# Designing a minibinder for a MarR-family regulator

The site on this MarR-family DNA-binding transcriptional regulator from Actinomycetes poses a mixed chemical problem. Exposed valine and leucine side chains lie among acidic, basic and polar groups, on both loops and helices. A binder has to cover the greasy parts without stranding a charge away from water or a partner.

Target sequence: MTQDDATADQQLAELAERILRLARELDPHSAGGVDVVPLTGTETAVLRWIHRNPGTSPSAAAEATGLKRPNLSAALRGLEHKGLVQRSEDPDDHRHTRLQATDLADQSIARLRAFWAARLRSALADVDQDAGAALDLLDRLDAGLRGGRRS

Starting binder, 92 residues: SGEERAREERIKRNLLGALRRALEDFRRAAREAAEADLREEARELIAEAEELIRLIEGGETPDEELSNKFFKLERLAGEHEERMEAVAAAAQ

Here is the predicted structure of the unmutated complex.
């Protein structure tokens, strides 16, 4: 390992530590006083998929989130219990469940996104340039890590 | 518009469903939580949920106010659940 490789590895580790710390800072529970429906990490992942893919199936949600079926089922029960997800049956085949985020979920997501925007805006000197550059980098990281997990 | 009124009614139905399910959880915690403070907090959550149901069924409270009260209650319920989990973990 060359000196440049060791420096790059240190920078990558630092990047990971900063991402994890920022995730804690942006967690509405850690901030306190943010009025959203509290979700587990598993529930968050499942709700995000359903919100982006209305009418999806439990099988598609499990595949997309990487969850085993018992864990997906528990997350769906929690989300339904909280009023964030609803089921409907396919009128042509009642064995096929379709999942949709509720209007209440839309409201909770909107409250969360407003909290994030306000918090990040307060920290950035040049919002347009800084947020755009950060998004470009994070999108590449997300795609690379997701592709390796689900090839 | 008719589409907006339909959305508002769906939101109220979803709120009532979520509140009634939450009440079942709060009532169980009020009976069964390990510490008296946790049981007392559960009783406060019951009172808040019951008041919100009355406001929704009364039909005179603005939708925005109902939503704000609901999301605040959900935050408080989440904080209560976390404290219950912490007490259970400490007893291990």
């Amino acid at each position: 390992m060359t000196q440049d490789d060791a420096t790059a590895d240190q920078q990558l580790a630092e990047l990971a530590e900063r991402i994890l710390r920022l995730a804690r800072e942006l967690d509405p529970h850690s901030a306190g006083g943010v009025d959203v429906v509290p979700l587990t990490g598993t529930e968050t992942a499942v709700l995000r998929w359903i919100h982006r893919n209305p009418g999806t199936s439990p099988s598609a949600a499990a595949e997309a989130t990487g969850l085993k079926r018992p864990n997906l089922s528990a997350a769906l029960r929690g989300l339904e219990h909280k009023g964030l997800v609803q089921r409907s049956e396919d009128p042509d085949d009642h064995r096929h469940t379709r999942l949709q985020a509720t209007d209440l979920a839309d409201q909770s997501i909107a409250r969360l996104r407003a909290f994030w925007a306000a918090r990040l805006r307060s920290a950035l000197a040049d919002v347009d340039q800084d947020a755009g550059a950060a998004l470009d980098l994070l999108d590449r990281l997300d795609a690379g890590l997701r592709g390796g997990r689900r090839s | 518009s008719g589409e907006e009124r339909a959305r508002e009614e769906r939101i109220k139905r979803n709120l009532l469903g979520a509140l009634r399910r939450a009440l079942e959880d709060f009532r169980r915690a009020a009976r069964e939580a390990a510490e008296a403070d946790l049981r007392e907090e559960a009783r406060e959550l019951i009172a808040e949920a019951e008041e919100l149901i009355r406001l929704i069924e009364g039909g005179e409270t603005p939708d925005e106010e109902l939503s704000n009260k609901f999301f605040k209650l959900e935050r408080l319920a989440g904080e209560h659940e976390e404290r219950m989990e912490a007490v259970a973990a400490a007893a291990q």

The binder meets the target with its first and third helices. Helix 1 runs past the target's His81 and Thr102 to Leu104, while helix 3 faces the Gly33 to Pro38 loop and the helix bearing Gln107 and Arg111. All structures and binding outcomes here are computed, not measured. Each variant is built on the best design so far and compared with it.

## 1. Asn14→Leu

Predicted binding for the Asn14→Leu variant is far weaker than for the starting design. Asn14, on helix 1, rests against the target's Thr102. Leucine is similar in size but gives up the amide's ability to hydrogen-bond. The variant has no reliable placement on the target, so its contacts cannot explain the loss.

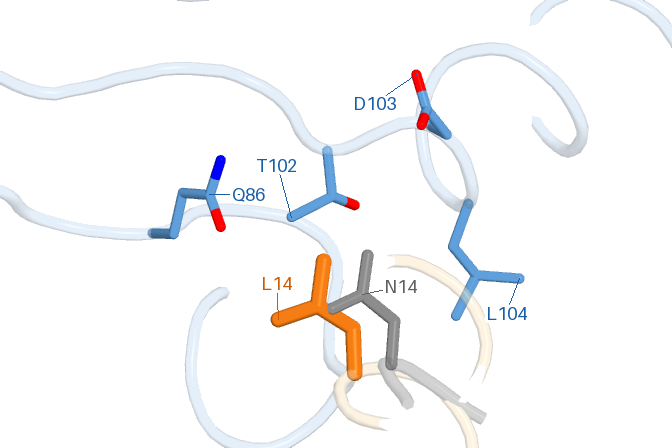
Asn14→Leu overlaid on the earlier pose near the target's Thr102 and Leu104, with the old side chain gray, the new one orange and target residues blue. Here and below, any dashes link polar atoms that lie close in one sampled model; the description keeps to bonds found in a majority of the models.

## 2. Phe71→Gly, Lys72→Arg, Gly78→Ser, Glu82→Tyr

Computationally, the binder carrying these helix 3 replacements compares very unfavorably with the starting design, and its position becomes uncertain. Phe71 normally nestles between the target's Asp35 to Val37 stretch and Leu104, Gln107, Ser108 and Arg111. Glycine would leave that space empty. This is a plausible cause, though the binder's Glu82 also gives up the carboxylate that hydrogen-bonds to the target's His29.

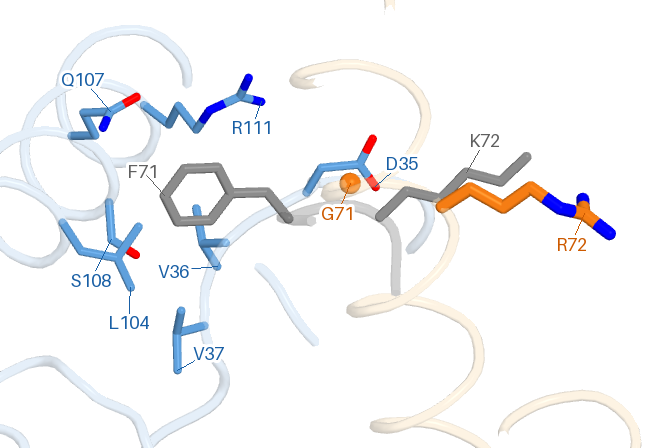
Phe71→Gly and Lys72→Arg overlaid on the earlier pose, with the target's Asp35, Val37 and Arg111.

## 3. Asn14→Lys, Asn68→Tyr, Phe71→Asn, Glu74→Ile

With these replacements, the binder is expected to hold the target much less strongly. No trustworthy complex emerges. The binder loses both the Phe71 ring and the Asn68 amide, which hydrogen-bonds to the target's Arg111. Either could matter, as could the accompanying changes.

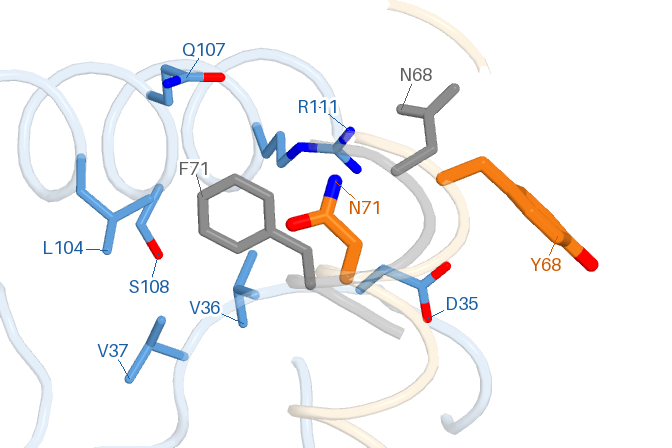
Phe71→Asn and Asn68→Tyr overlaid on the earlier pose, with the target's Val37, Leu104 and Arg111.

## 4. Arg7→Tyr

The predicted effect of Arg7→Tyr is much weaker binding. Arg7, early in helix 1, only grazes the target's Asp103, and the variant cannot be placed with confidence. Losing a positive charge near an acidic residue may contribute, but so slight a contact does not explain so large a drop.

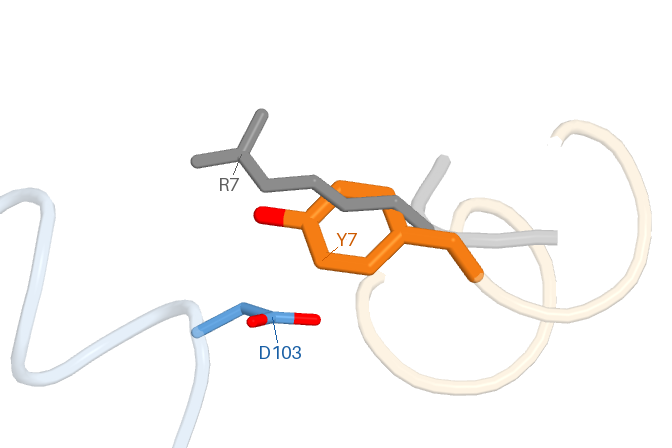
Arg7→Tyr overlaid on the earlier pose beside the target's Asp103.

## 5. Asn14→Gly, Ala18→Leu, Asp25→Tyr, Glu79→Gln

Modelled binding for this variant is far below that of the starting design, with no dependable pose. Glycine removes the side chain touching the target's Thr102, leucine adds bulk near its His81 to Gly83 stretch, and tyrosine replaces an aspartate hydrogen-bonded to His81. These effects cannot be separated.

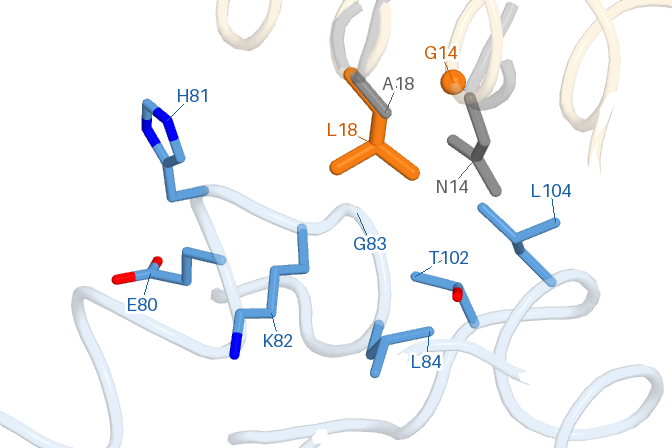
Ala18→Leu and Asn14→Gly overlaid on the earlier pose, with the target's His81, Lys82 and Thr102.

## 6. Lys72→Leu

In the computation, the binder carrying Lys72→Leu fares much worse and finds no settled position. Lys72, on helix 3, lies against the target's Asp35. No salt bridge is seen, but a flexible, positive side chain probably suits that acidic neighbor better than leucine does.

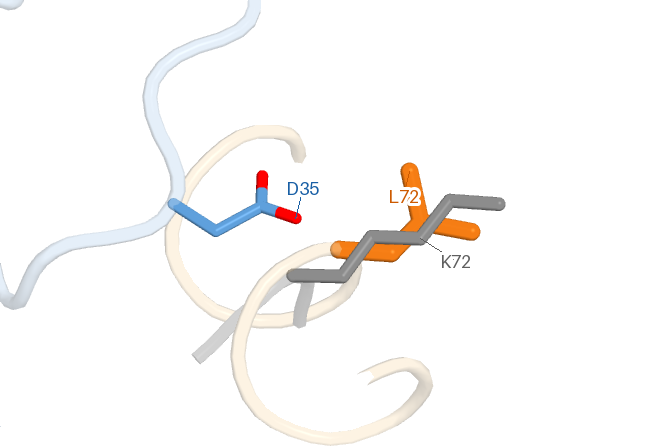
Lys72→Leu overlaid on the earlier pose beside the target's Asp35.

## 7. Gly78→Asp

If Gly78 becomes aspartate, the binder is predicted to bind much less strongly. This helix 3 glycine just brushes the target's Pro38. A carboxylate might be crowded or poorly hydrated there, although the variant's pose is too uncertain to show either.

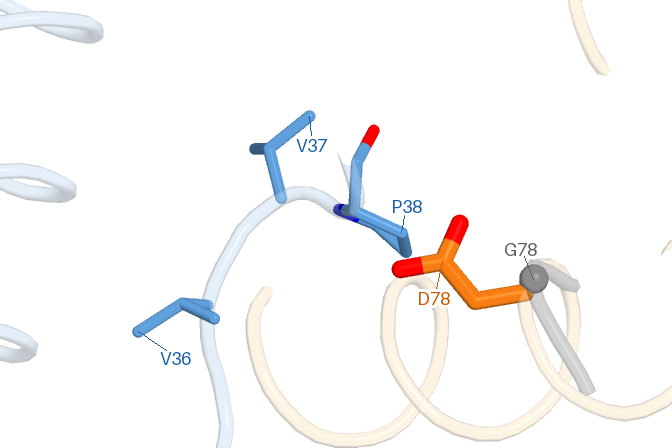
Gly78→Asp overlaid on the earlier pose near the target's Val37 and Pro38.

## 8. Arg7→Lys, Ile11→Tyr, Arg21→Gln, Ala22→Ser

The expected effect of these helix 1 replacements is weaker binding. Arg21 hydrogen-bonds to the backbone of the target's Glu80 and His81, whereas the shorter glutamine bonds only to His81. Tyr11 touches the target's Leu104 and Gln107 instead of Asp103, and the binder's Arg10 loses its salt bridge to Asp103. The lost polar contacts may outweigh the new packing.

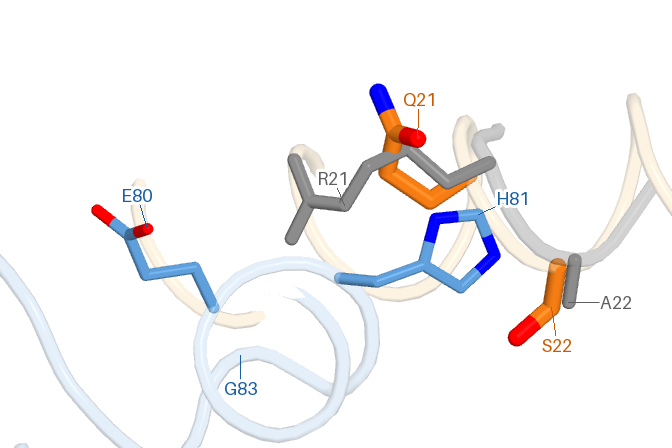
Arg21→Gln and Ala22→Ser with the target's Glu80, His81 and Gly83.

## 9. Arg7→Phe, Phe71→Tyr, Lys72→Arg, Glu74→Val

Binding for this variant seems far weaker in the prediction, which yields no credible arrangement of the chains. Tyrosine keeps the ring at 71 but adds a hydroxyl in a closely surrounded spot. The binder also loses Arg7's charge near the target's Asp103, so tyrosine cannot be blamed alone.

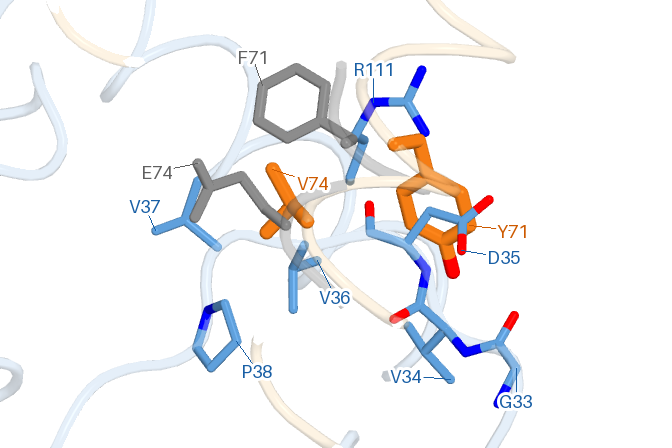
Phe71→Tyr and Glu74→Val overlaid on the earlier pose, with the target's Asp35, Val37 and Arg111.

## 10. Leu15→Met, Ala22→Ser, Ser67→Asp, Glu82→Lys

Computationally, this combination compares very poorly with the starting design, and its docking is unresolved. The binder's Leu15 touches the target's Leu104, while Ser67 and Glu82 hydrogen-bond to the target's Gln107 and His29. Adding a charge at 67 and reversing one at 82 could disturb both bonds.

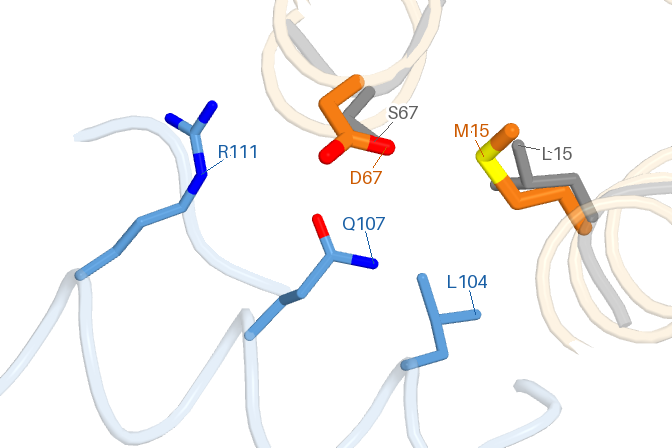
Ser67→Asp and Leu15→Met overlaid on the earlier pose, with the target's Leu104, Gln107 and Arg111.

## 11. Phe71→Asp

With Phe71→Asp alone, the binder is expected to bind far less strongly, and no convincing pose remains. Aspartate might in principle pair with the target's Arg111, but it would also sit near Asp35 and leave Val36, Val37 and Leu104 poorly covered. The pocket appears to need a large nonpolar group.

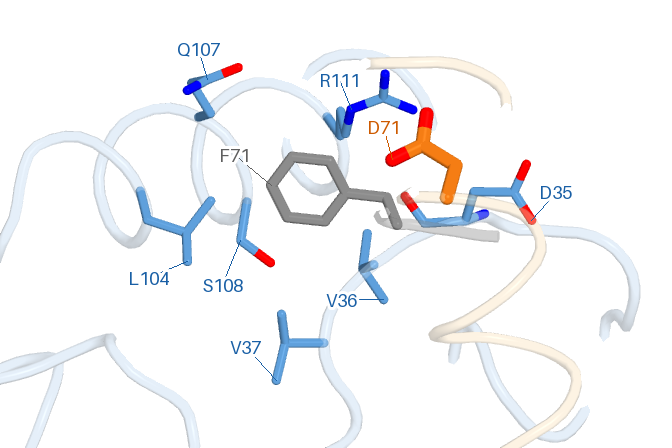
Phe71→Asp overlaid on the earlier pose, with the target's Asp35, Val37, Leu104 and Arg111.

## 12. Glu74→Met

The predicted effect of Glu74→Met is stronger binding. Both side chains reach from helix 3 to the target's Val37, but methionine brings a flexible, uncharged surface that probably suits valine better than a carboxylate does. The gain comes even though the binder's Leu15 loosens from the target's Leu104. This variant becomes the best design so far.

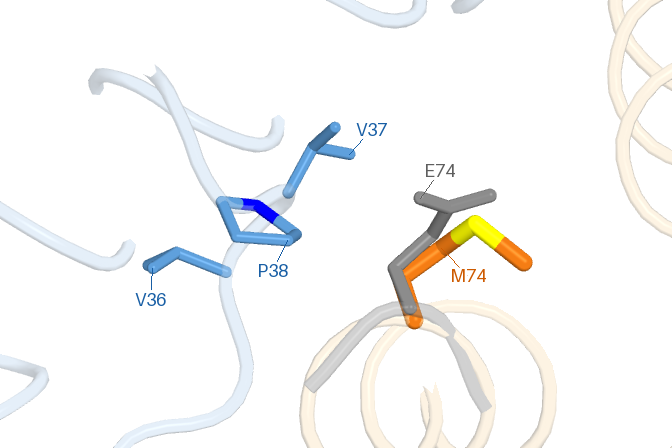
Glu74→Met with the target's Val36, Val37 and Pro38.

## 13. Asn14→Leu, Leu15→Met, Ala34→Leu, Glu50→Gln

Predicted binding for this variant is stronger than for the Met74 design, and all four replacements are carried forward. In the Met74 design, Asn14 touches the target's Thr102 and hydrogen-bonds to its Gly83 backbone. Leu14 gives up that bond but spans Thr102 and Leu104, and Met15 restores firm contact with Leu104. The binder's Arg7 gains a salt bridge to the target's Asp103, and Ile11 reaches Gln107. The binder's Leu34 (in a loop) and Gln50 (on helix 2) make no lasting target contact.

Better coverage of Leu104 is a reasonable explanation, but no replacement is isolated. Asn14→Leu alone was strongly unfavorable in the starting design, so its effect appears to depend on the rest of the binder.

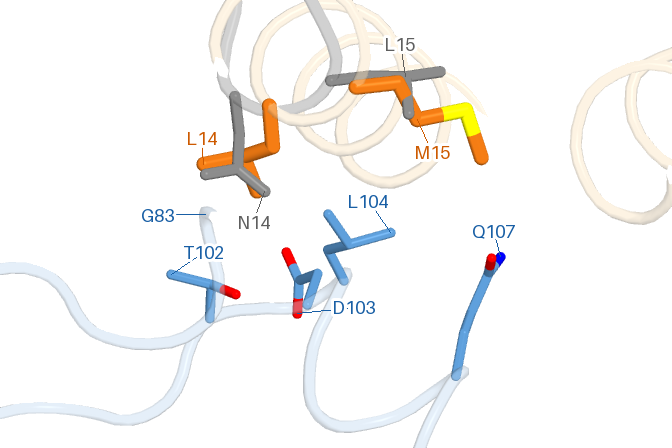
Asn14→Leu and Leu15→Met with the target's Gly83, Thr102 and Leu104.

## 14. Ile11→Met, Asp25→Ile, Phe70→Leu, Met74→Ser

As modelled, this variant binds unfavorably compared with the best design so far. Ile25 cannot keep aspartate's hydrogen bond to the target's His81, and Ser74 still meets Val37 but with a smaller side chain. Met11 trades the target's Gln107 for Leu104, while Leu70 and Met15 slip away from that leucine. The binder's Arg10 also loses its salt bridge. New contacts with the target's Lys82 and Gly83 apparently do not compensate.

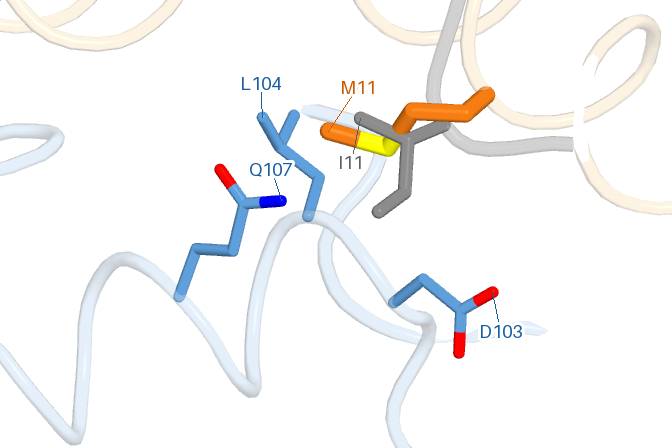
Ile11→Met with the target's Asp103, Leu104 and Gln107.

## 15. Glu8→Phe, Leu14→Ile, Ala18→Leu, Phe71→Gln

Given these replacements, the binder is predicted to bind much less strongly. Gln71 hydrogen-bonds to the target's Ser108 and Val37 backbone, but lacks phenylalanine's contacts with Leu104 and Gln107. Ile14 keeps leucine's partners, and Phe8 stays marginal. Leu18 extends to the target's Gly83, while the hydrogen bonds from the binder's Arg21 to Glu80 and from Asp25 to His81 disappear. New bonds at 71 seem a poor exchange for the ring, though a disturbed helix 1 may share the cost.

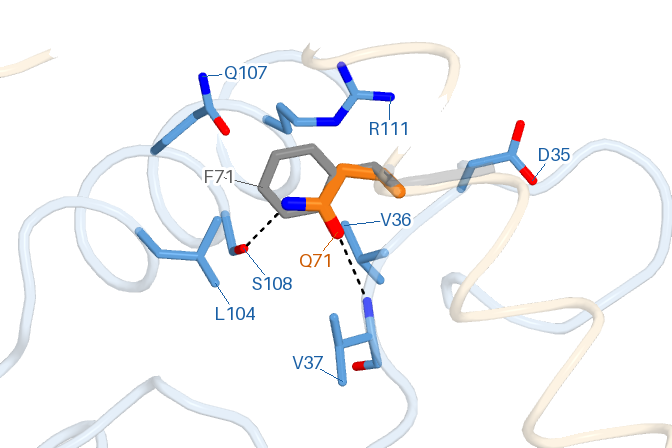
Phe71→Gln with the target's Val37, Leu104, Ser108 and Arg111.

## 16. Leu14→Ala, Phe71→Leu, Met74→Leu, Glu79→Tyr

The expected effect of this set is far weaker binding, with the binder's placement left in doubt. Alanine shortens the side chain covering the target's Thr102 and Leu104. The leucines at 71 and 74 stay nonpolar but change shape against the target's loop. Hydrophobicity alone may not be enough, although the individual effects are unknown.

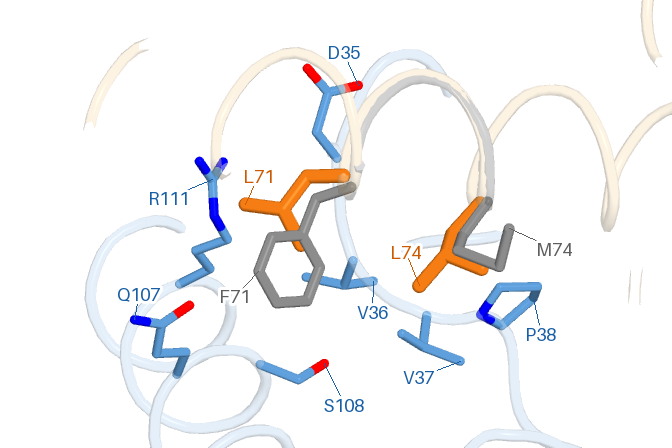
Phe71→Leu and Met74→Leu overlaid on the earlier pose, with the target's Val37, Pro38 and Arg111.

## 17. Arg7→Gln, Arg21→Lys, Met74→Trp, Glu82→Ser

Computed binding for this variant is weaker than for the best design so far. Trp74 extends beyond the target's Val37 to Pro38 and Lys82. However, Gln7 cannot keep arginine's salt bridges to the target's Asp103 and Asp106, and Lys21 loses the backbone hydrogen bonds to Glu80 and His81. The binder's Ser82 drops an already faint contact with the target's His29. The arginine losses may mask any benefit from tryptophan.

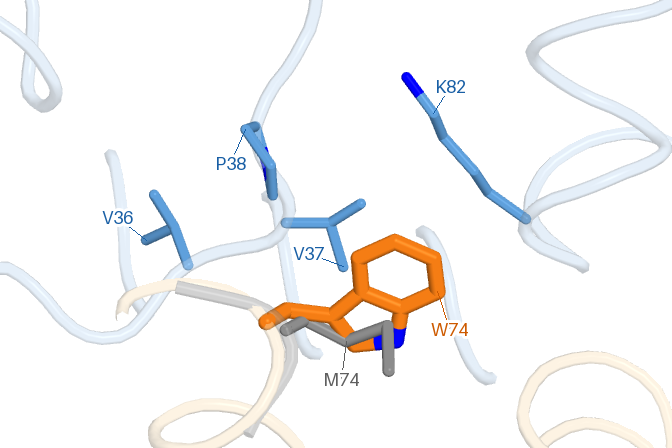
Met74→Trp with the target's Val37, Pro38 and Lys82.

## What this target favors

The best design overall is variant 13, carrying Asn14→Leu, Leu15→Met, Ala34→Leu, Glu50→Gln and Glu74→Met. It is predicted to bind far better than the starting design, with a confidently modelled interface.

Final sequence: SGEERAREERIKRLMLGALRRALEDFRRAAREALEADLREEARELIAEAQELIRLIEGGETPDEELSNKFFKLMRLAGEHEERMEAVAAAAQ

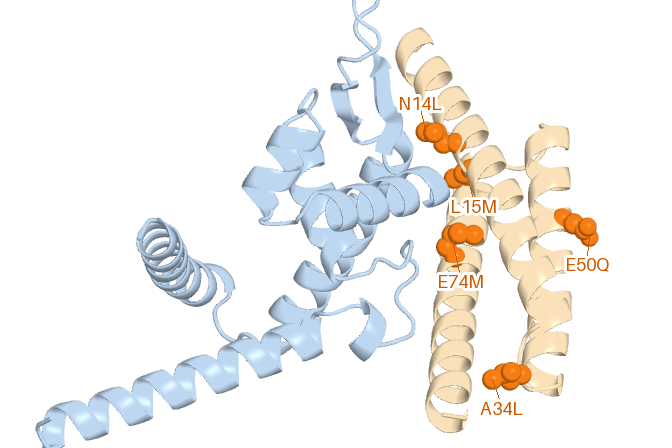
The final complex, with the target pale blue, the binder pale orange and side chains that differ from the start shown as orange spheres.

The predictions favor a nonpolar center. The binder's Phe71 fills the pocket between the target's loop and helix, and every variant replacing it fares far worse, though only aspartate is tested alone. Met74 against the target's Val37 is the one isolated gain. Leu14, Met15 and Phe70 together cover the target's Leu104, with Ile11 alongside.

Around that center, the predictions favor matched polar groups. The binder's Arg7 and Arg10 pair with the target's Asp103, and Arg7 also with Asp106, while Lys72 and Arg75 face Asp35. Arg21 bonds to the backbone of the target's Glu80 and His81, and Asp25 also bonds to His81. Ser67 and Asn68 engage the target's Gln107 and Arg111.

The same predictions argue against shrinking or charging the side chain at 71, placing aspartate at 78, and trading the positive charges at 7 or 72 for uncharged side chains. Position 14 calls for care, since leucine is favored there only in combination with other replacements.